The starting design is a nanobody that sits against a mostly helical surface of NPY3, a phototropic-responsive NPH3 family protein from Arabidopsis thaliana, and touches it with all three CDR loops.

Target sequence: DWWVEDLAELSIDLFKRVVSTIRRKGGVLPEVIGEALEVYAAKRIPGFMIQNDDNDDEEDVMEQRSLLETLVSMLPSEKQSVSCGFLIKLLKSSVSFECGEEERKELSRRIGEKLEEANVGDLLIRAPEGGETVYDIDIVETLIDEFVTQTEKRDELDCSDDINDSSKANVAKLIDGYLAEISRIETNLSTTKFITIAEKVSTFPRQSHDGVYRAIDMFLKQHPGITKSEKKSSSKLMDCRKLSPEACAHAVQNERLPLRVVVQILFFEQVR

Starting nanobody: EVQLLESGGGEVQPGGSLRLSCAASGFTFSSYWISWYRQAPGKQREWVSTIYEGDSTNYAESVKGRFTISRDNAKNTLYLQMSSLRAEDTAVYYCAKETWDEGEFDYWGQGTLVTVKP

The predicted pose of the binder on its target:
């Protein structure tokens, strides 16, 4: 694996030739190719490991854009070859260096294949300058849509049911955390956007809806100006029957919730 | 009753490493989001990292790539592995349980001091 770090010293043209030759000959696992790409990116792309603004001149931006597009073209197709975290860093860089739409679409598709491996922090992708939000929420919607589309195809083929349900459960937890974080940060997050994202994963299996409740409550707490209708709509995202006793105890005292929701929780606690 | 107890602080040279622990009791550890915060003398308390349900994570930009948050649900213990420590990392480090109450973090530990020598 020392050769992986040595390859990172090469110019992009040499790196591409060496990796292409290795792939053509076979005998090297796709995961090793993915490691080589990741090590190369970490060393050669400024700010790859950290989100920061780059004030390089226009020629440097073009060189970095070309380098990044080359690395994306070299990604092995095998799902296990690269990590979701690496793909998301490539996506963040592709936005910063204004890479082509085709490269960004391919990265989004690949991320969607393994979205359950992402961290909440990975999804907090800075919005382009001039946008209304601090973070790019639309790109995350796209990633979720890719995941949903791909899981629906697997469901139609009637295979890997247990694995598919596990992935859905993990994505649900991930999105609950994500929604809570953007609710805390984005003062202008609309109720429609919150609900749209939450509904994409609303049918996924969850052992409890405590995470959904936490996300809803954060949204209500940080957006006190929303209407009673909006409160009602967002509160419908959770199934009160699936709240733990601990979450129920908190919710029944929660003045941010619509009274109807509180009554439903009390009713279900009674029949439990 | 919720209790959080930090440990593992100490003095270290620049570039050194430390592993902080936070022993937790009184709540269902795996069901809550738990965070590390730090406070340098004369400064406001600063968020460092959070671990969510399902063990997804998030980090402050100043510590990304150097710190790793993790937890062992069987031991009800939160960890912060710190590496490549710098003088500006000198602070009292706190673990905090996130809750649904009006405050963002209702329960805090007493803290553990980390000193990175100049």
């Amino acid at each position: 694996d020392w050769w992986v770090e040595d390859l990172a010293e090469l110019s992009i043209d040499l790196f591409k030739r060496v990796v292409s030759t290795i792939r053509r000959k076979g005998g090297v696992l796709p995961e090793v190719i993915g490691e080589a790409l990741e090590v190369y990116a970490a060393k050669r792309i400024p700010g790859f490991m950290i989100q920061n603004d780059d004030n390089d001149d226009e020629e440097d931006v073009m060189e970095q854009r070309s380098l990044l597009e080359t690395l994306v073209s070299m990604l092995p197709s095998e799902k296990q070859s690269v990590s979701c975290g690496f793909l998301i860093k490539l996506l963040k860089s592709s936005v910063s260096f204004e890479c082509g739409e085709e490269e960004r679409k391919e990265l989004s598709r690949r991320i969607g294949e393994k979205l359950e491996e992402a961290n909440v922090g990975d999804l907090l992708i800075r919005a382009p300058e001039g946008g209304e939000t601090v973070y790019d929420i639309d790109i995350v919607e796209t990633l979720i849509d890719e995941f949903v589309t791909q899981t629906e195809k697997r469901d139609e083929l009637d295979c890997s049911d247990d694995i598919n349900d596990s992935s859905k459960a993990n994505v649900a937890k991930l999105i609950d955390g994500y929604l809570a974080e953007i609710s805390r940060i984005e003062t202008n997050l609309s109720t429609t956007k919150f609900i749209t994202i939450a509904e994409k994963v609303s049918t996924f299996p969850r052992q409890s809806h405590d995470g959904v409740y936490r996300a809803i409550d954060m949204f209500l707490k940080q957006h006190p100006g929303i209407t009673k209708s909006e409160k009602k709509s967002s509160s419908k995202l959770m199934d009160c029957r699936k709240l733990s006793p601990e979450a129920c105890a908190h919710a029944v005292q929660n003045e941010r919730l619509p009274l109807r929701v509180v009554v439903q929780i009390l009713f279900f606690e009674q029949v439990r | 009753e919720v209790q959080l107890l930090e440990s593992g602080g100490g003095e270290v040279q620049p570039g050194g490493s430390l592993r902080l622990s936070c022993a937790a009791s009184g709540f269902t550890f795996s069901s809550y989001w738990i965070s590390w915060y730090r406070q340098a003398p004369g400064k406001q308390r600063e968020w460092v990292s959070t671990i969510y349900e399902g063990d997804s994570t998030n980090y402050a930009e100043s510590v990304k790539g150097r710190f790793t948050i993790s937890r062992d649900n069987a031991k009800n213990t939160l960890y912060l592995q710190m590496s490549s420590l710098r003088a500006e990392d000198t602070a009292v480090y706190y673990c905090a349980k996130e809750t649904w109450d009006e405050g963002e973090f209702d329960y805090w530990g007493q803290g553990t001091l980390v000193t990175v020598k100049p």

Numbering is sequential along each chain, with no antibody scheme. All structures and effects on binding described here are computer predictions, not laboratory measurements.

In CDR1, W33 lies against the target's G177, A180 and R214. In CDR2, Y52, S56 and T57 form hydrogen bonds to target E181 and the N119 to G121 stretch, while E53 rests against target K173. In CDR3, W100 nestles among target Y213, R214, E246, A247 and H250. Each round edits the working design, the best one so far.

What do N58R, T99E and F105M do together? Predicted binding is unchanged. In CDR2, N58 touches only target G121, whereas the longer arginine also reaches L124 and forms a salt bridge with E181. It comes near the target's positive R184 too, which may offset the gain. In CDR3, E99 gains a backbone hydrogen bond to target R214, and position 105 makes no steady contact. The edits are dropped.

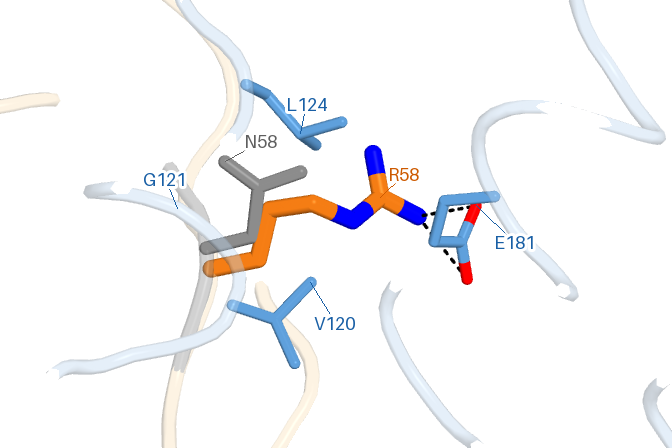
N58R beside target G121, L124 and E181, with the old side chain gray, the new one orange and target residues blue. These views use one predicted model apiece and draw its polar contacts as dashes; the text counts only contacts that most of the models share.

What if N58R is paired with S31N? The score again puts the variant level with the start. R58 finds the same mix of opposite and like charges, and in CDR1 either residue at 31 only grazes target R214. Neither edit is kept.

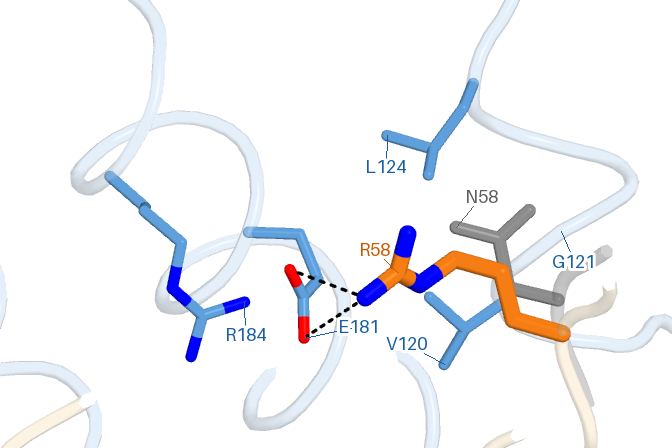
N58R with target G121, L124, E181 and R184.

Does K97R matter on its own? It is expected to leave affinity about where it is. Neither positive side chain at this CDR3 position holds a target contact. Binder E102 settles against target R184, M218 and K221 while binder W33 leaves target G177, and the start remains the working design.

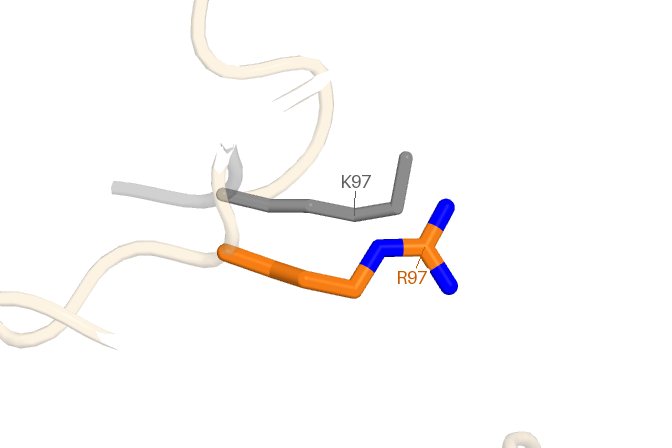
K97R, with no target residue close enough to show.

How does D101E in CDR3 fare? Predicted binding is much the same, so the edit is set aside. The aspartate just brushes target K221 and H250, while glutamate, one carbon longer, lies against K221 and forms a salt bridge with target R256. An added charge pair need not help, perhaps because both partners give up contact with water.

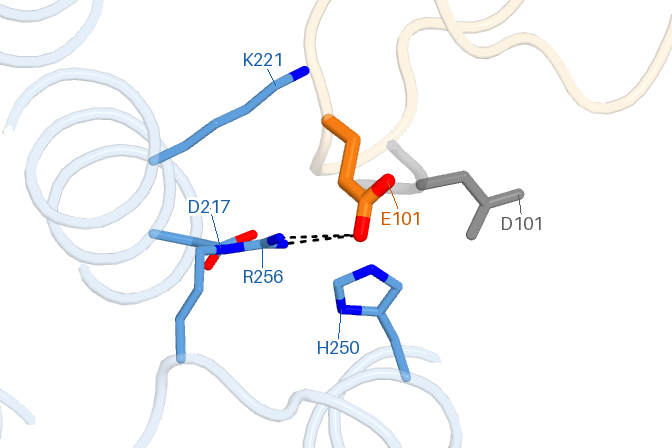
D101E among target D217, K221, H250 and R256.

What comes of combining N58R, K97R and E102A? This variant is expected to be a stronger binder, and it becomes the working design. R58 pairs with target E181 as before, and R97 still has no steady contact. In CDR3, A102 keeps the backbone hydrogen bond to target K221 and adds contact with M218, while binder E104 gains a salt bridge to K221. A small nonpolar residue plausibly suits the methionine better than glutamate does. E102A is the new ingredient, but it may depend on the other two edits.

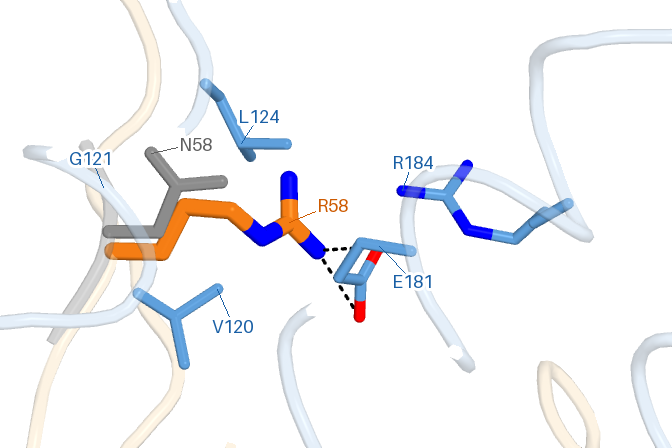
N58R near target V120, G121, L124, E181 and R184.

Where do F27N, T99E, W100L and E104Q lead? They are expected to reduce affinity and are discarded. W100 spreads across target D210, Y213, R214, E246, A247 and H250, but leucine reaches only A247 and H250. Neutral Q104 loses the salt bridge to target K221. In CDR1, N27 gains a hydrogen bond to target E246, and E99 keeps the existing backbone bond. The missing aromatic ring and charge pair are the likely costs, though this round cannot separate them.

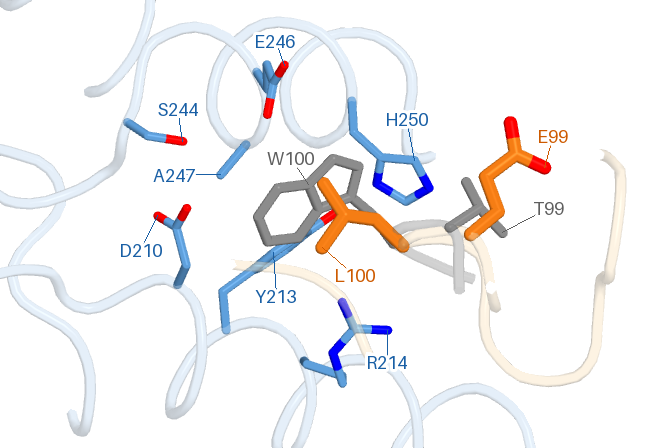
W100L and T99E with target D210, Y213, R214, E246, A247 and H250.

What about T99E, F105M and Y107V, all in CDR3? The result is neither superior nor inferior by the score, and the working design stands. Position 99 bonds to target R214 through its backbone, which either residue can supply. Positions 105 and 107 have no lasting target contact before or after.

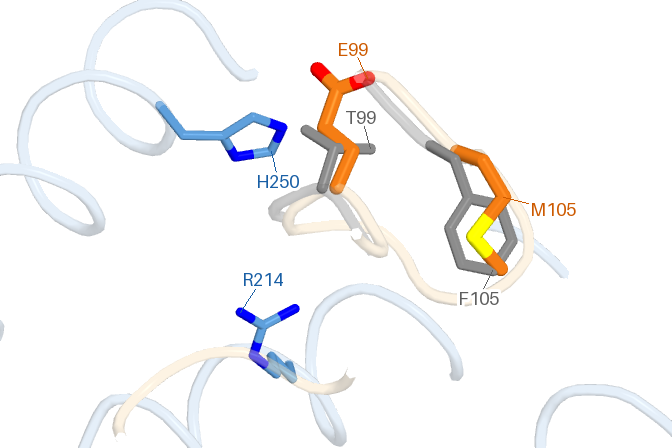
T99E and F105M with target R214 and H250.

Does the answer differ when S56T accompanies F105M and Y107V? No, predicted affinity holds steady. In CDR2, threonine preserves serine's hydrogen bond to the backbone of target V120, and it touches target V120 and L174 in place of N119. Either small hydroxyl side chain seems to serve, and the edits are not carried forward.

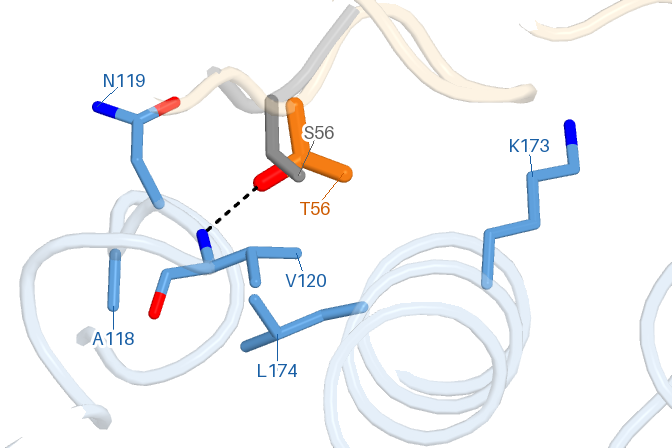
S56T beside target N119, V120 and L174.

And when E53H accompanies F105M and Y107V? Predicted binding is far weaker, and the variant is rejected. E53 lies against target K173, whereas histidine only skims K173 and G211. Binder Y52 and R58 also lose close contact with target G177 and E181, respectively, and binder A102 loses its bond to target K221. Since the other two edits are tolerated in the preceding rounds, E53H is the probable cause, perhaps because it puts a bulky, mostly neutral ring where a negative charge complements the lysine.

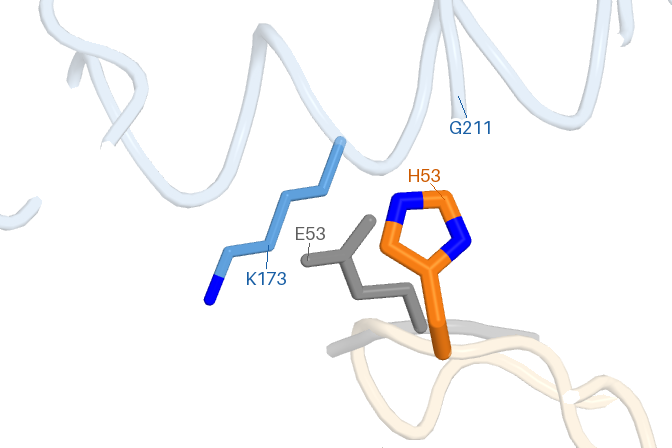
E53H with target K173 and G211.

What is the effect of T50A, R58N and A102S? The variant is slightly inferior by the score and is not kept. Returning to N58 gives up target L124 and the E181 salt bridge. S102 retains alanine's contacts, and position 50 in CDR2 has no steady ones either way. Losing the arginine's reach is the most visible explanation, although it is not isolated.

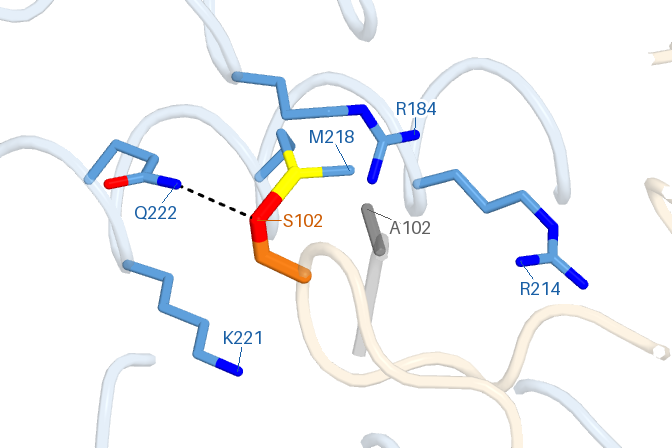
A102S among target R184, R214, M218 and K221.

How do S31N, S35H, F105M and Y107V perform as a set? They are expected to enhance affinity slightly, and all four enter the working design. The contacts do not explain why. N31, like serine, hardly reaches target R214, and the other positions, including 35 in CDR1, make no steady contact.

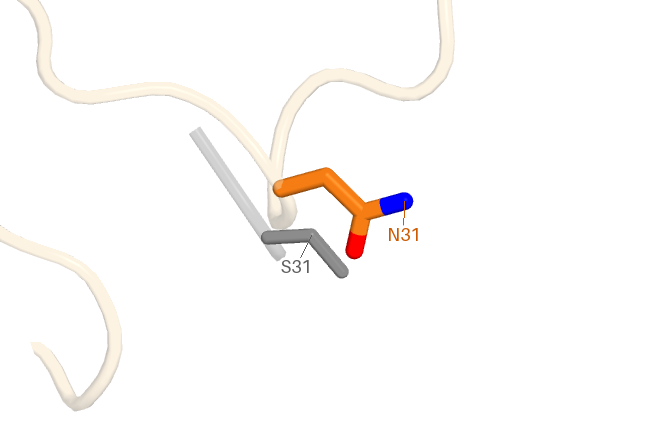
S31N, with no target residue near enough to draw.

Does F29L in CDR1 change anything? Predicted binding stays about the same, so F29 remains. Neither hydrophobic side chain engages the target. Contacts shift elsewhere to no net effect: binder E98 gains a salt bridge with target R184, and a backbone bond to target R214 passes from binder T99 to N31.

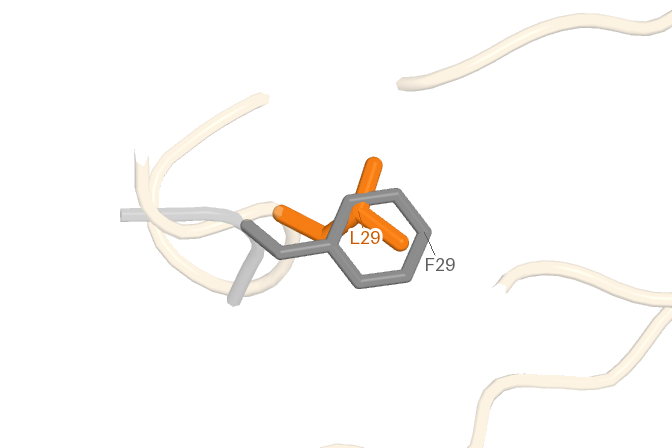
F29L, with no target residue within drawing range.

What happens when F29L comes with N31K and A102V? This is expected to be a slightly weaker binder, and the edits are dropped. K31 gains a salt bridge with target E246 and a backbone bond to R214, and V102 adds target R214 to alanine's contacts with D217 and M218. However, binder W33 and Y52 both leave target G177, and binder T57 loses a backbone bond to target V120. The branched valine may nudge the loops out of place, but no single edit can be blamed.

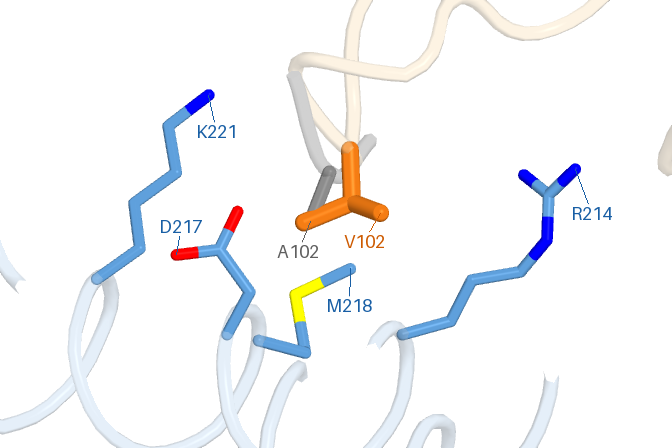
A102V against target R214, D217, M218 and K221.

What do N31R and I34M, both in CDR1, bring? Predicted binding is slightly stronger, and both are kept. Where N31 scarcely meets target R214, arginine lies along target S244 and forms a salt bridge with E246. Position 34 has no steady contact as either residue. The charge pair is a plausible contributor, but K31 forms one too in a variant that slips, so the accompanying edits or arginine's shape may matter.

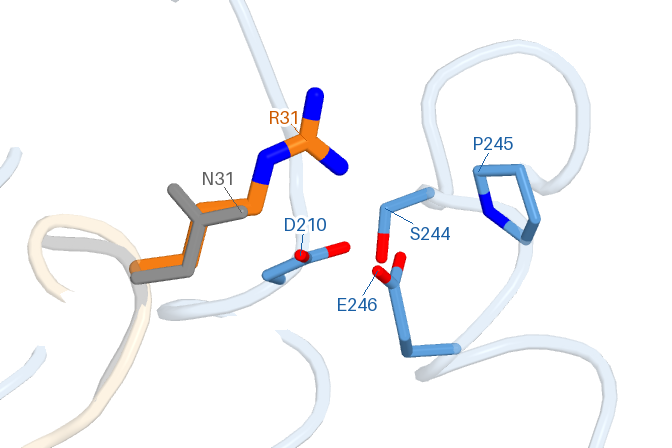
N31R near target D210, S244, P245 and E246.

This working design is the best overall. It carries S31R, I34M, S35H, N58R, K97R, E102A, F105M and Y107V, is far superior to the start by the score, and has a confidently predicted interface.

Final nanobody: EVQLLESGGGEVQPGGSLRLSCAASGFTFSRYWMHWYRQAPGKQREWVSTIYEGDSTRYAESVKGRFTISRDNAKNTLYLQMSSLRAEDTAVYYCARETWDAGEMDVWGQGTLVTVKP

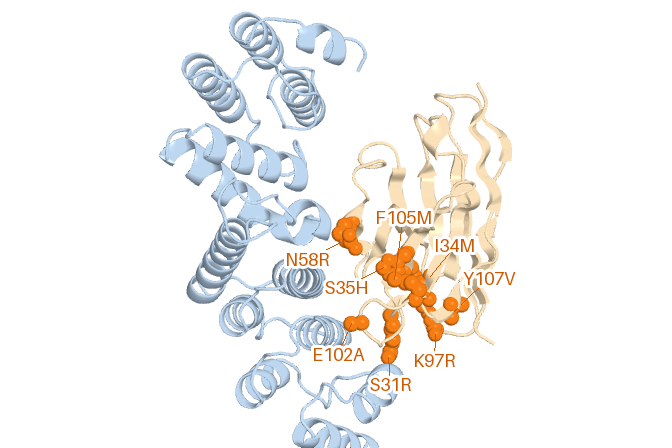
The final complex, with the target pale blue, the binder pale orange and side chains that differ from the start as orange spheres.

For this face of NPY3, the predictions favor a binder that keeps aromatic W33 and Y52 against the target helix around G177, and a broad tryptophan at 100 spanning target D210, Y213, R214, E246, A247 and H250. Small hydroxyl residues at 56 and 57 supply hydrogen bonds to target N119 through G121. Around these, the favored designs match charges: binder E53 with target K173, R58 with target E181, R31 with target E246, and D101 and E104 with target K221. At 102 they carry a small alanine beside target M218.

The predictions argue against histidine at 53, against shrinking W100 while neutralizing E104, and more mildly against combinations that remove R58 or put valine at 102. They also favor judging each new salt bridge in context, since a design can gain one and still fare no better.